Client: How does a small protein grip an exposed beta strand, where backbone groups need hydrogen-bond partners and greasy side chains lie beside charged ones? The target is a heat-shock protein, or possibly one domain of it, from unclassified Candidatus Omnitrophota.

Its sequence: MWRFIMENEILKPTVCPNVLVKHDDKNEGLDVEVDLPAVDKNKIDLTLGESGFCVYAERDDEKYEGCFHLAHLVNKNKAKAKYENGLLKFNVPFKESIKEKNIRIE

The starting minibinder, 68 residues long: QRPYDFTYAFPDPRNPRIQYSAEFFEENGQLRADLRRNGEFVRRYDAEIRPDESLDAFLRRFRREHVQ

Modelled complex:
């Protein structure tokens, strides 16, 4: 009996959200989209590091939680985020240029 | 010119501890995807976005055809 009651409190499911990551139009950073349907935008927690990010959010019947690797080092201090129509979107610029350089041979 | 490099990550619908990621890229005019499960490579797929298909619809179809 007590195990069922405790497990009901634990059974609010936690799911990993869908994520789409692509280069922005100028190839100067990453555009990221996270599917967070029907969450309160004031309760979204987005934490960005230099090589990854974590998102936490909650709605009445589910918790969203996930951490995702980024294949680029990014400038975490310049990220801009907006939540609209169930979708969390942010852009984050690359930390360093990815342009090619000529290598001098001595 | 923008490469077709993008990554789509999504959970297994039956097991929330399993996360898939698909890395999409173009090679010789062919859209391809490398599917990973919990970071481990599973398979490379050939893929095609249909002429009247949005990216979102394509991603749902890819997921349905190869994971579910």
């Amino acid at each position: 009996m007590w195990r069922f009651i405790m497990e009901n409190e634990i059974l609010k499911p936690t799911v990993c959200p869908n994520v789409l990551v692509k280069h922005d139009d100028k190839n100067e950073g990453l555009d990221v989209e996270v599917d967070l349907p029907a969450v309160d935008k004031n309760k979204i927690d987005l934490t960005l590091g230099e090589s990854g990010f974590c998102v936490y959010a909650e709605r009445d019947d589910e918790k969203y939680e996930g951490c995702f690797h980024l294949a680029h080092l990014v400038n975490k201090n310049k990220a801009k985020a907006k939540y609209e129509n169930g979708l969390l979107k942010f852009n984050v610029p690359f930390k360093e240029s990815i342009k090619e350089k000529n290598i001098r041979i001595e | 010119q923008r490469p077709y490099d993008f990554t789509y990550a999504f959970p297994d619908p039956r097991n929330p501890r399993i996360q898939y990621s698909a890395e999409f890229f173009e090679e010789n005019g062919q859209l391809r995807a490398d599917l990973r499960r919990n970071g481990e490579f599973v398979r490379r797929y050939d893929a095609e976005i249909r002429p009247d298909e949005s990216l979102d619809a394509f991603l749902r179809r890819f997921r349905r055809e190869h994971v579910q």

Consultant: The structures and binding effects here may be believable, but all are computed rather than measured. In the starting model, the binder's first strand pairs with the target strand carrying Val19 and Val21, while its second strand and helix add contacts nearby. Each mutant is made from, and compared with, the best so far, which I call the working design.

Client: What does T7R do? Binder Thr7, in the first strand, shares a backbone hydrogen bond with target Val21.

Consultant: The predicted effect is strongly negative, and no reliable bound arrangement emerges. Arginine has the same backbone groups, so the side chain is the likely trouble. Beta-branched threonine favors an extended strand, while long, charged arginine may be hard to accommodate where the strands meet.

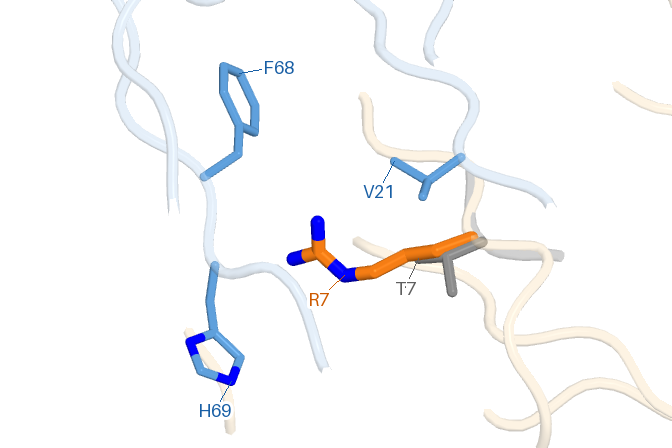
T7R overlaid on the earlier design's pose near target Val21, Phe68 and His69, with the old side chain gray, the new one orange and target residues blue. In every panel, a dashed line is a polar contact in that particular model; the text goes by what most predictions agree on, which may be fewer bonds.

Client: And F6V+A9E, on the same strand? Binder Phe6 rests against target Leu20 and Lys22, while Ala9 pairs with the backbone of target Val19 and touches Phe68.

Consultant: That mutant ranks far worse and cannot be placed with confidence. Valine may cover too little surface, and glutamate may push a charge into a nonpolar spot, but their effects can't be separated here.

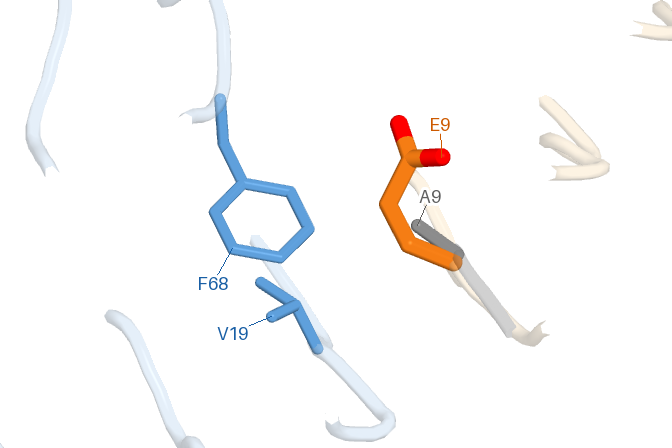
A9E overlaid on the earlier design's pose, with target Val19 and Phe68.

Client: What about A9D alone, changing just the residue beside target Val19 and Phe68?

Consultant: A large predicted loss, again without a dependable complex. Alanine's methyl group probably suits this hydrophobic spot, whereas aspartate would have to shed water with no positive partner. It is also a poor strand former.

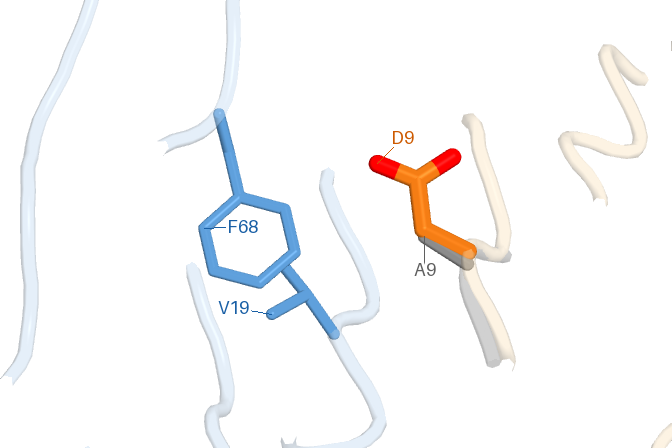
A9D beside target Val19 and Phe68.

Client: Binder Asp56, in the helix, has no lasting contact with the target. How does D56K fare?

Consultant: It ranks better and becomes the working design. Lys56 forms salt bridges with target Glu33 and Asp35, although binder Gln19 loosens its contact with target Phe68. The swap likely turns repulsion from an acidic patch into attraction.

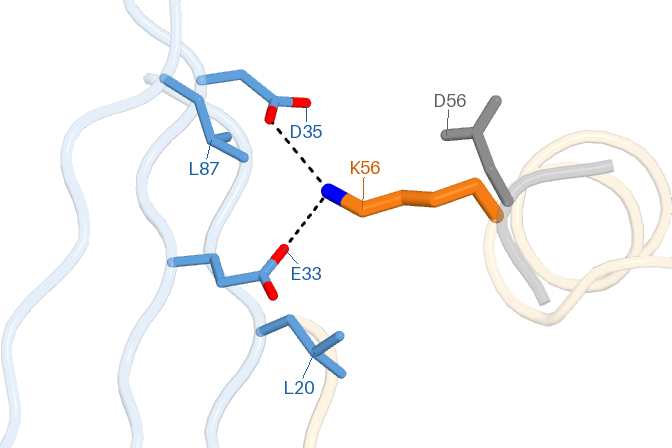
D56K with target Leu20, Glu33, Asp35 and Leu87.

Client: How about R32Y? Arg32, in the binder's third strand, has no regular partner on the target.

Consultant: The predicted effect is negative. Tyrosine finds no partner either, so the contacts don't explain the loss.

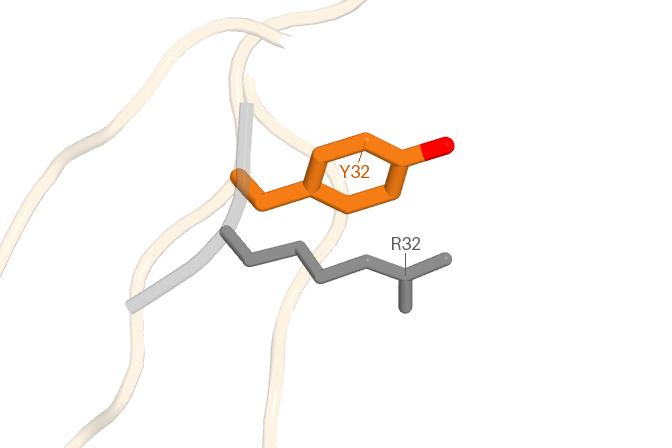
R32Y, with no target residue close enough to draw.

Client: Suppose it comes as N15D+R32Y. Asn15, in a binder loop, also makes no sustained contact.

Consultant: The ranking is essentially unchanged, and neither swap is kept. Neither new residue engages the target. N15D may offset the cost of R32Y, but the interface doesn't show how.

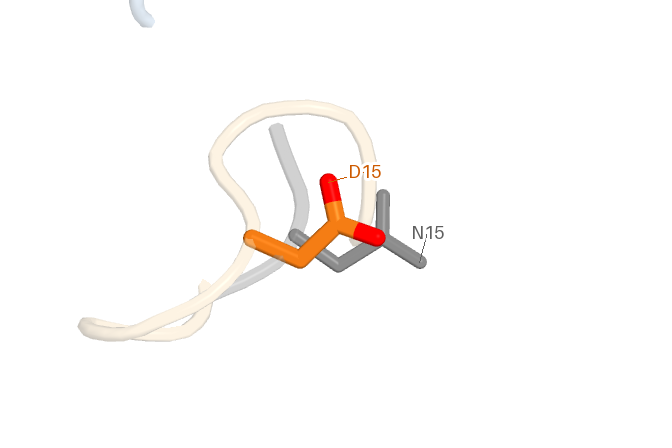
N15D, with no target residue within drawing distance.

Client: What happens with Q1E+F6Y+L59F? Binder Gln1 grazes target His23 and Asn27, Phe6 lies on target Leu20 and Lys22, and Leu59 in the binder's helix also meets that leucine.

Consultant: This is predicted to diminish binding sharply, leaving no trustworthy placement. The added hydroxyl and the bulkier helix residue might crowd the area around target Leu20, though no swap is isolated.

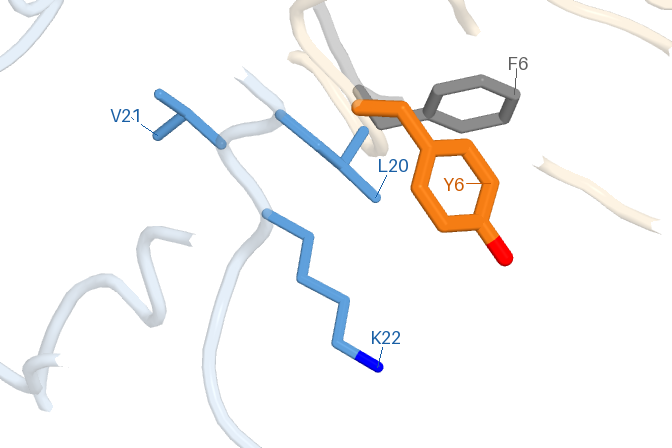
F6Y with target Leu20, Val21 and Lys22.

Client: And L59A by itself, shortening the helix side chain that touches target Leu20?

Consultant: It ranks worse. Ala59 no longer holds contact with the target, while binder Arg60 gains a salt bridge to target Asp35. With the rest of the helix unchanged, that bridge apparently doesn't repay the lost packing.

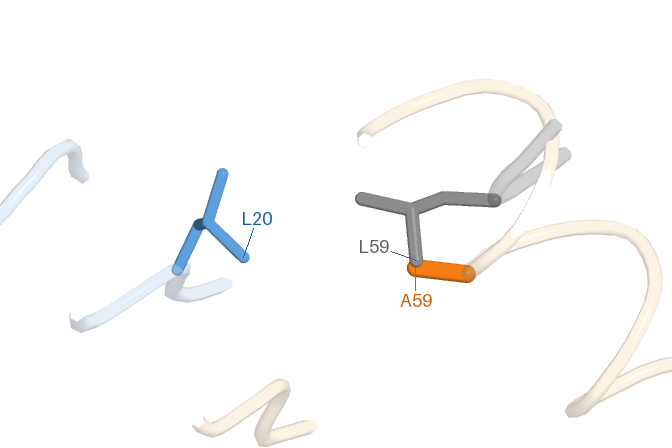
L59A near target Leu20.

Client: What of R2D+N28D+L59P? Binder loop residues Arg2 and Asn28 have no settled target contacts, and Leu59 leans on target Leu20.

Consultant: The predicted loss is large, and the binder has no convincing position. Proline is a reasonable suspect because it lacks the backbone hydrogen that a helix needs, but the added negative charges could contribute.

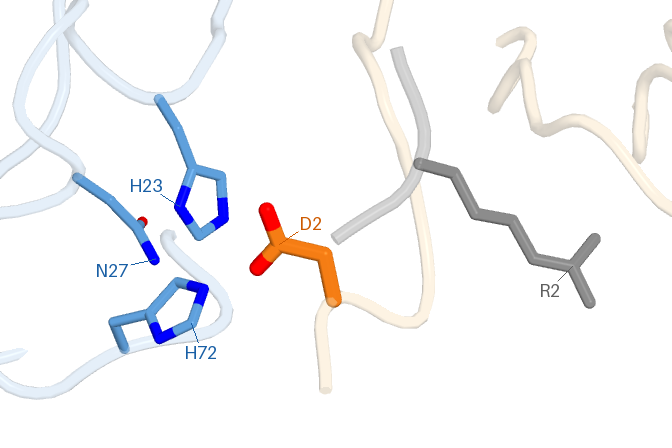
R2D overlaid on the earlier design's pose, with target His23, Asn27 and His72.

Client: Consider F6I+A9D+K56W. On the target, Leu20 and Lys22 meet binder Phe6, Val19 and Phe68 meet binder Ala9, and Glu33 and Asp35 pair with binder Lys56.

Consultant: It ranks far worse, with no credible complex to inspect. A9D already carries a large predicted loss in the starting design, and tryptophan cannot make lysine's salt bridges. Isoleucine's share is unknown.

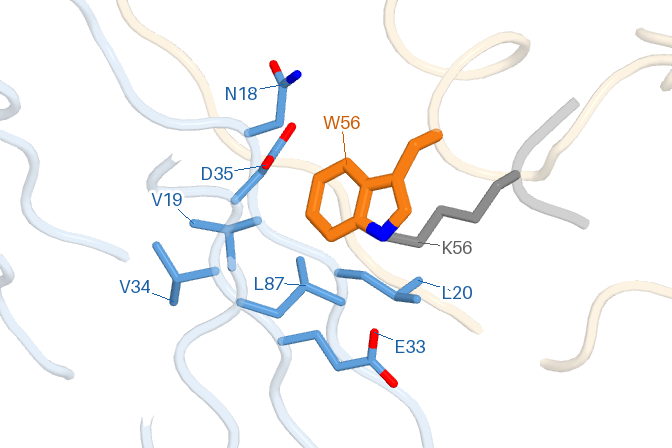
K56W with target Asn18, Val19, Leu20, Glu33, Val34, Asp35 and Leu87.

Client: How does F6L+T7G+Q19E do? Binder Phe6 covers target Leu20 and Lys22, Thr7 pairs with target Val21, and Gln19 in the binder's second strand brushes target Cys16 and Phe68.

Consultant: The predicted effect is heavily negative, and the docking becomes uncertain. Glycine's flexibility may loosen the pairing strand just as its neighbor loses an aromatic ring. The new glutamate could matter too.

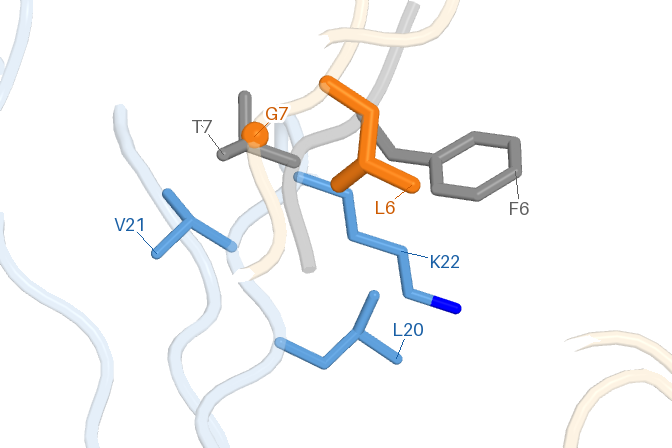
F6L+T7G overlaid on the earlier design's pose, with target Leu20, Val21 and Lys22.

Client: And T7G+L59F, changing the binder's backbone partner for target Val21 and its helix contact with target Leu20?

Consultant: Another large predicted loss, with no well-defined binding mode. A floppier strand, a crowded helix face or both could be responsible, since neither swap appears alone.

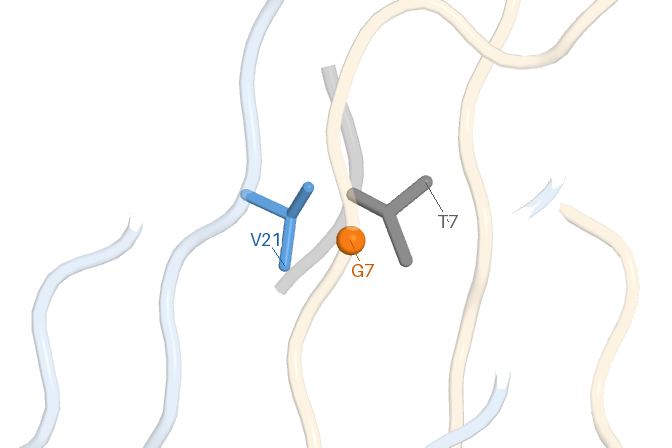
T7G beside target Val21.

Client: What does F6E do, replacing the ring against target Leu20 and Lys22 with an acid?

Consultant: It is predicted to diminish binding greatly, and no reliable arrangement remains. Glutamate could in principle pair with the lysine, but this position seems to need nonpolar surface against the leucine and the lysine's hydrocarbon stem.

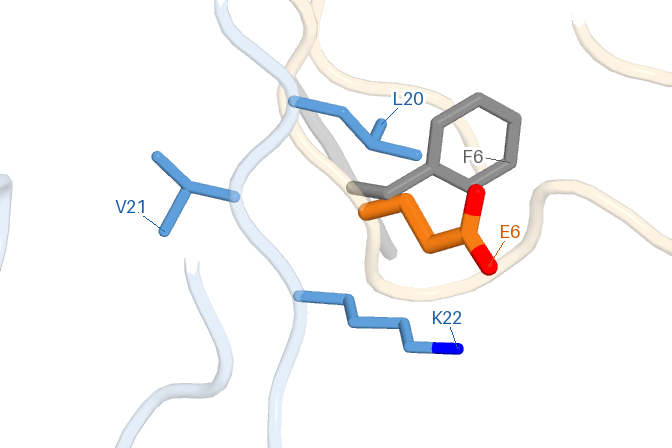
F6E with target Leu20, Val21 and Lys22.

Client: What about F58A+L59A in the helix? Binder Phe58 has no persistent target contact, while Leu59 sits against target Leu20.

Consultant: That ranks far better, and both swaps join D56K in the working design. Neither alanine holds onto the target, so the new contacts lie elsewhere. Binder Pro16 nestles against target Val15 and makes a backbone hydrogen bond with target Cys16. Binder Leu55 meets target Lys22, while Phe6 leaves target Leu20.

Because L59A alone ranks worse in the same background, F58A makes the difference here, though its effect alone is unknown. Removing both bulky side chains may let the binder settle differently and bring its loop against the target.

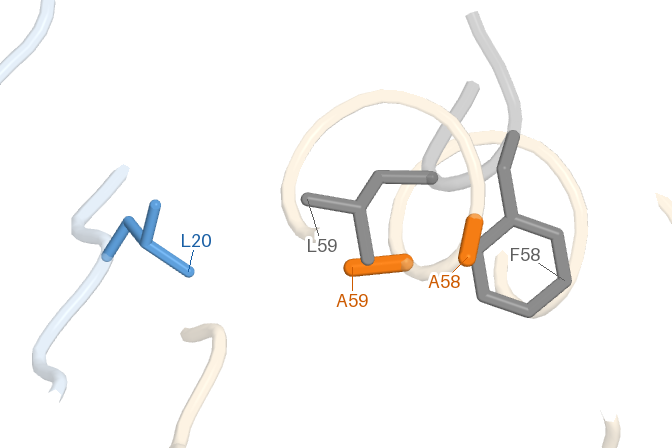
F58A+L59A near target Leu20.

Client: How does R32Y behave in this background, where binder Arg32 still lacks a target partner?

Consultant: It gives a predicted loss. Tyr32 stays out of the interface, but binder Phe6 regains target Leu20, and Pro16 loses its hydrogen bond to target Cys16. An indirect shift in the fold is possible, though the contacts don't reveal its cause.

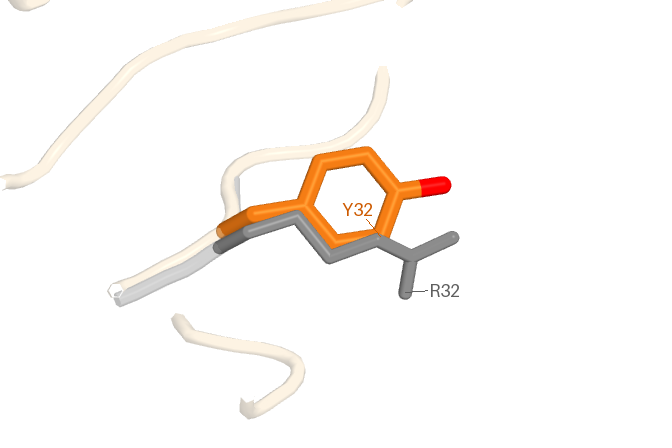
R32Y, with no target residue near enough to show.

Client: And N38E+D52G+L55E? Binder loop residues Asn38 and Asp52 make no consistent target contact, and Leu55 in the helix lies against target Lys22.

Consultant: This is predicted to boost binding, and all three swaps are kept. Glu55 forms a salt bridge with target Lys22, and binder Gln19 gains a hydrogen bond to the backbone of target Cys67. The new loop residues remain unengaged. Charge pairing is a plausible explanation, but the credit belongs to the group.

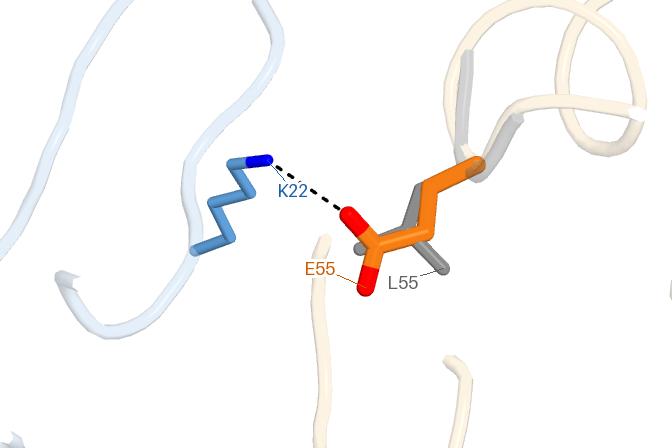
L55E beside target Lys22.

Client: What about F6I+A9G+P16G? Binder Phe6 touches target Lys22, Ala9 pairs with target Val19 and touches Phe68, and Pro16 meets target Val15 and hydrogen-bonds to Cys16.

Consultant: It ranks worse. Both glycines keep their backbone hydrogen bonds but lose the packing against target Phe68 and Val15. Ile6 only skims target Leu20, Val21 and Lys22, and binder Tyr8 loses contact with target Val19. Together, this suggests that backbone pairing needs side-chain packing around it.

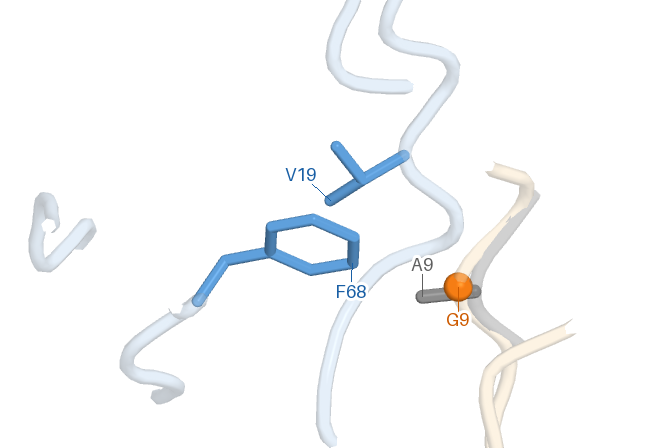
A9G with target Val19 and Phe68.

Client: Which design comes out best overall?

Consultant: The one carrying N38E+D52G+L55E+D56K+F58A+L59A. It ranks far better than the start, and its interface is predicted with confidence.

Its sequence: QRPYDFTYAFPDPRNPRIQYSAEFFEENGQLRADLRREGEFVRRYDAEIRPGESEKAAARRFRREHVQ

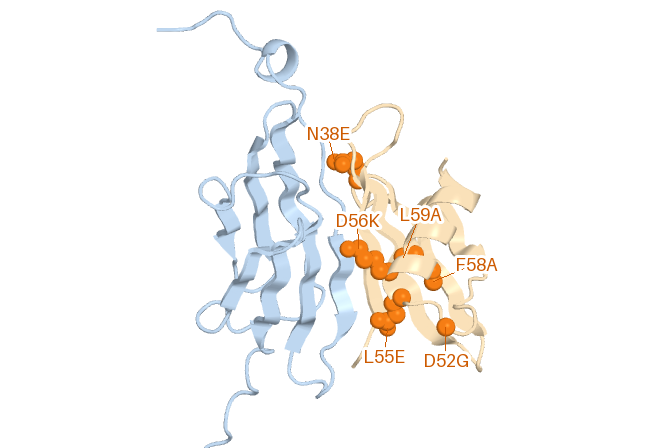
The whole final complex, with the target pale blue, the binder pale orange and side chains that differ from the start as orange spheres.

Client: So what does this target want from a binder?

Consultant: The predictions favor an uncharged pairing strand, with binder Thr7 and Ala9 hydrogen-bonded to the backbone of target Val21 and Val19. Position 9 suits a small nonpolar side chain against target Phe68. Aromatic rings supply packing, binder Phe6 on target Lys22 and binder Tyr8 on target Asn18, Val19 and Leu20.

Nearby, binder Pro16 and Arg17 cover the target loop from Thr14 to Cys16, and the amide of binder Gln19 reaches the backbone of target Cys67. On the helix, the predictions favor complementary polar groups: Glu55 for target Lys22, Lys56 for target Glu33 and Asp35, Arg60 for target Asp35, and Arg63 for target Asn18. They also favor alanines at binder positions 58 and 59 together, though not at 59 alone.

Single swaps argue against acids at binder positions 6 and 9, arginine at 7 and tyrosine at 32. Glycine in the pairing strand and proline or phenylalanine at 59 also look best avoided, though those predictions come only from combined swaps.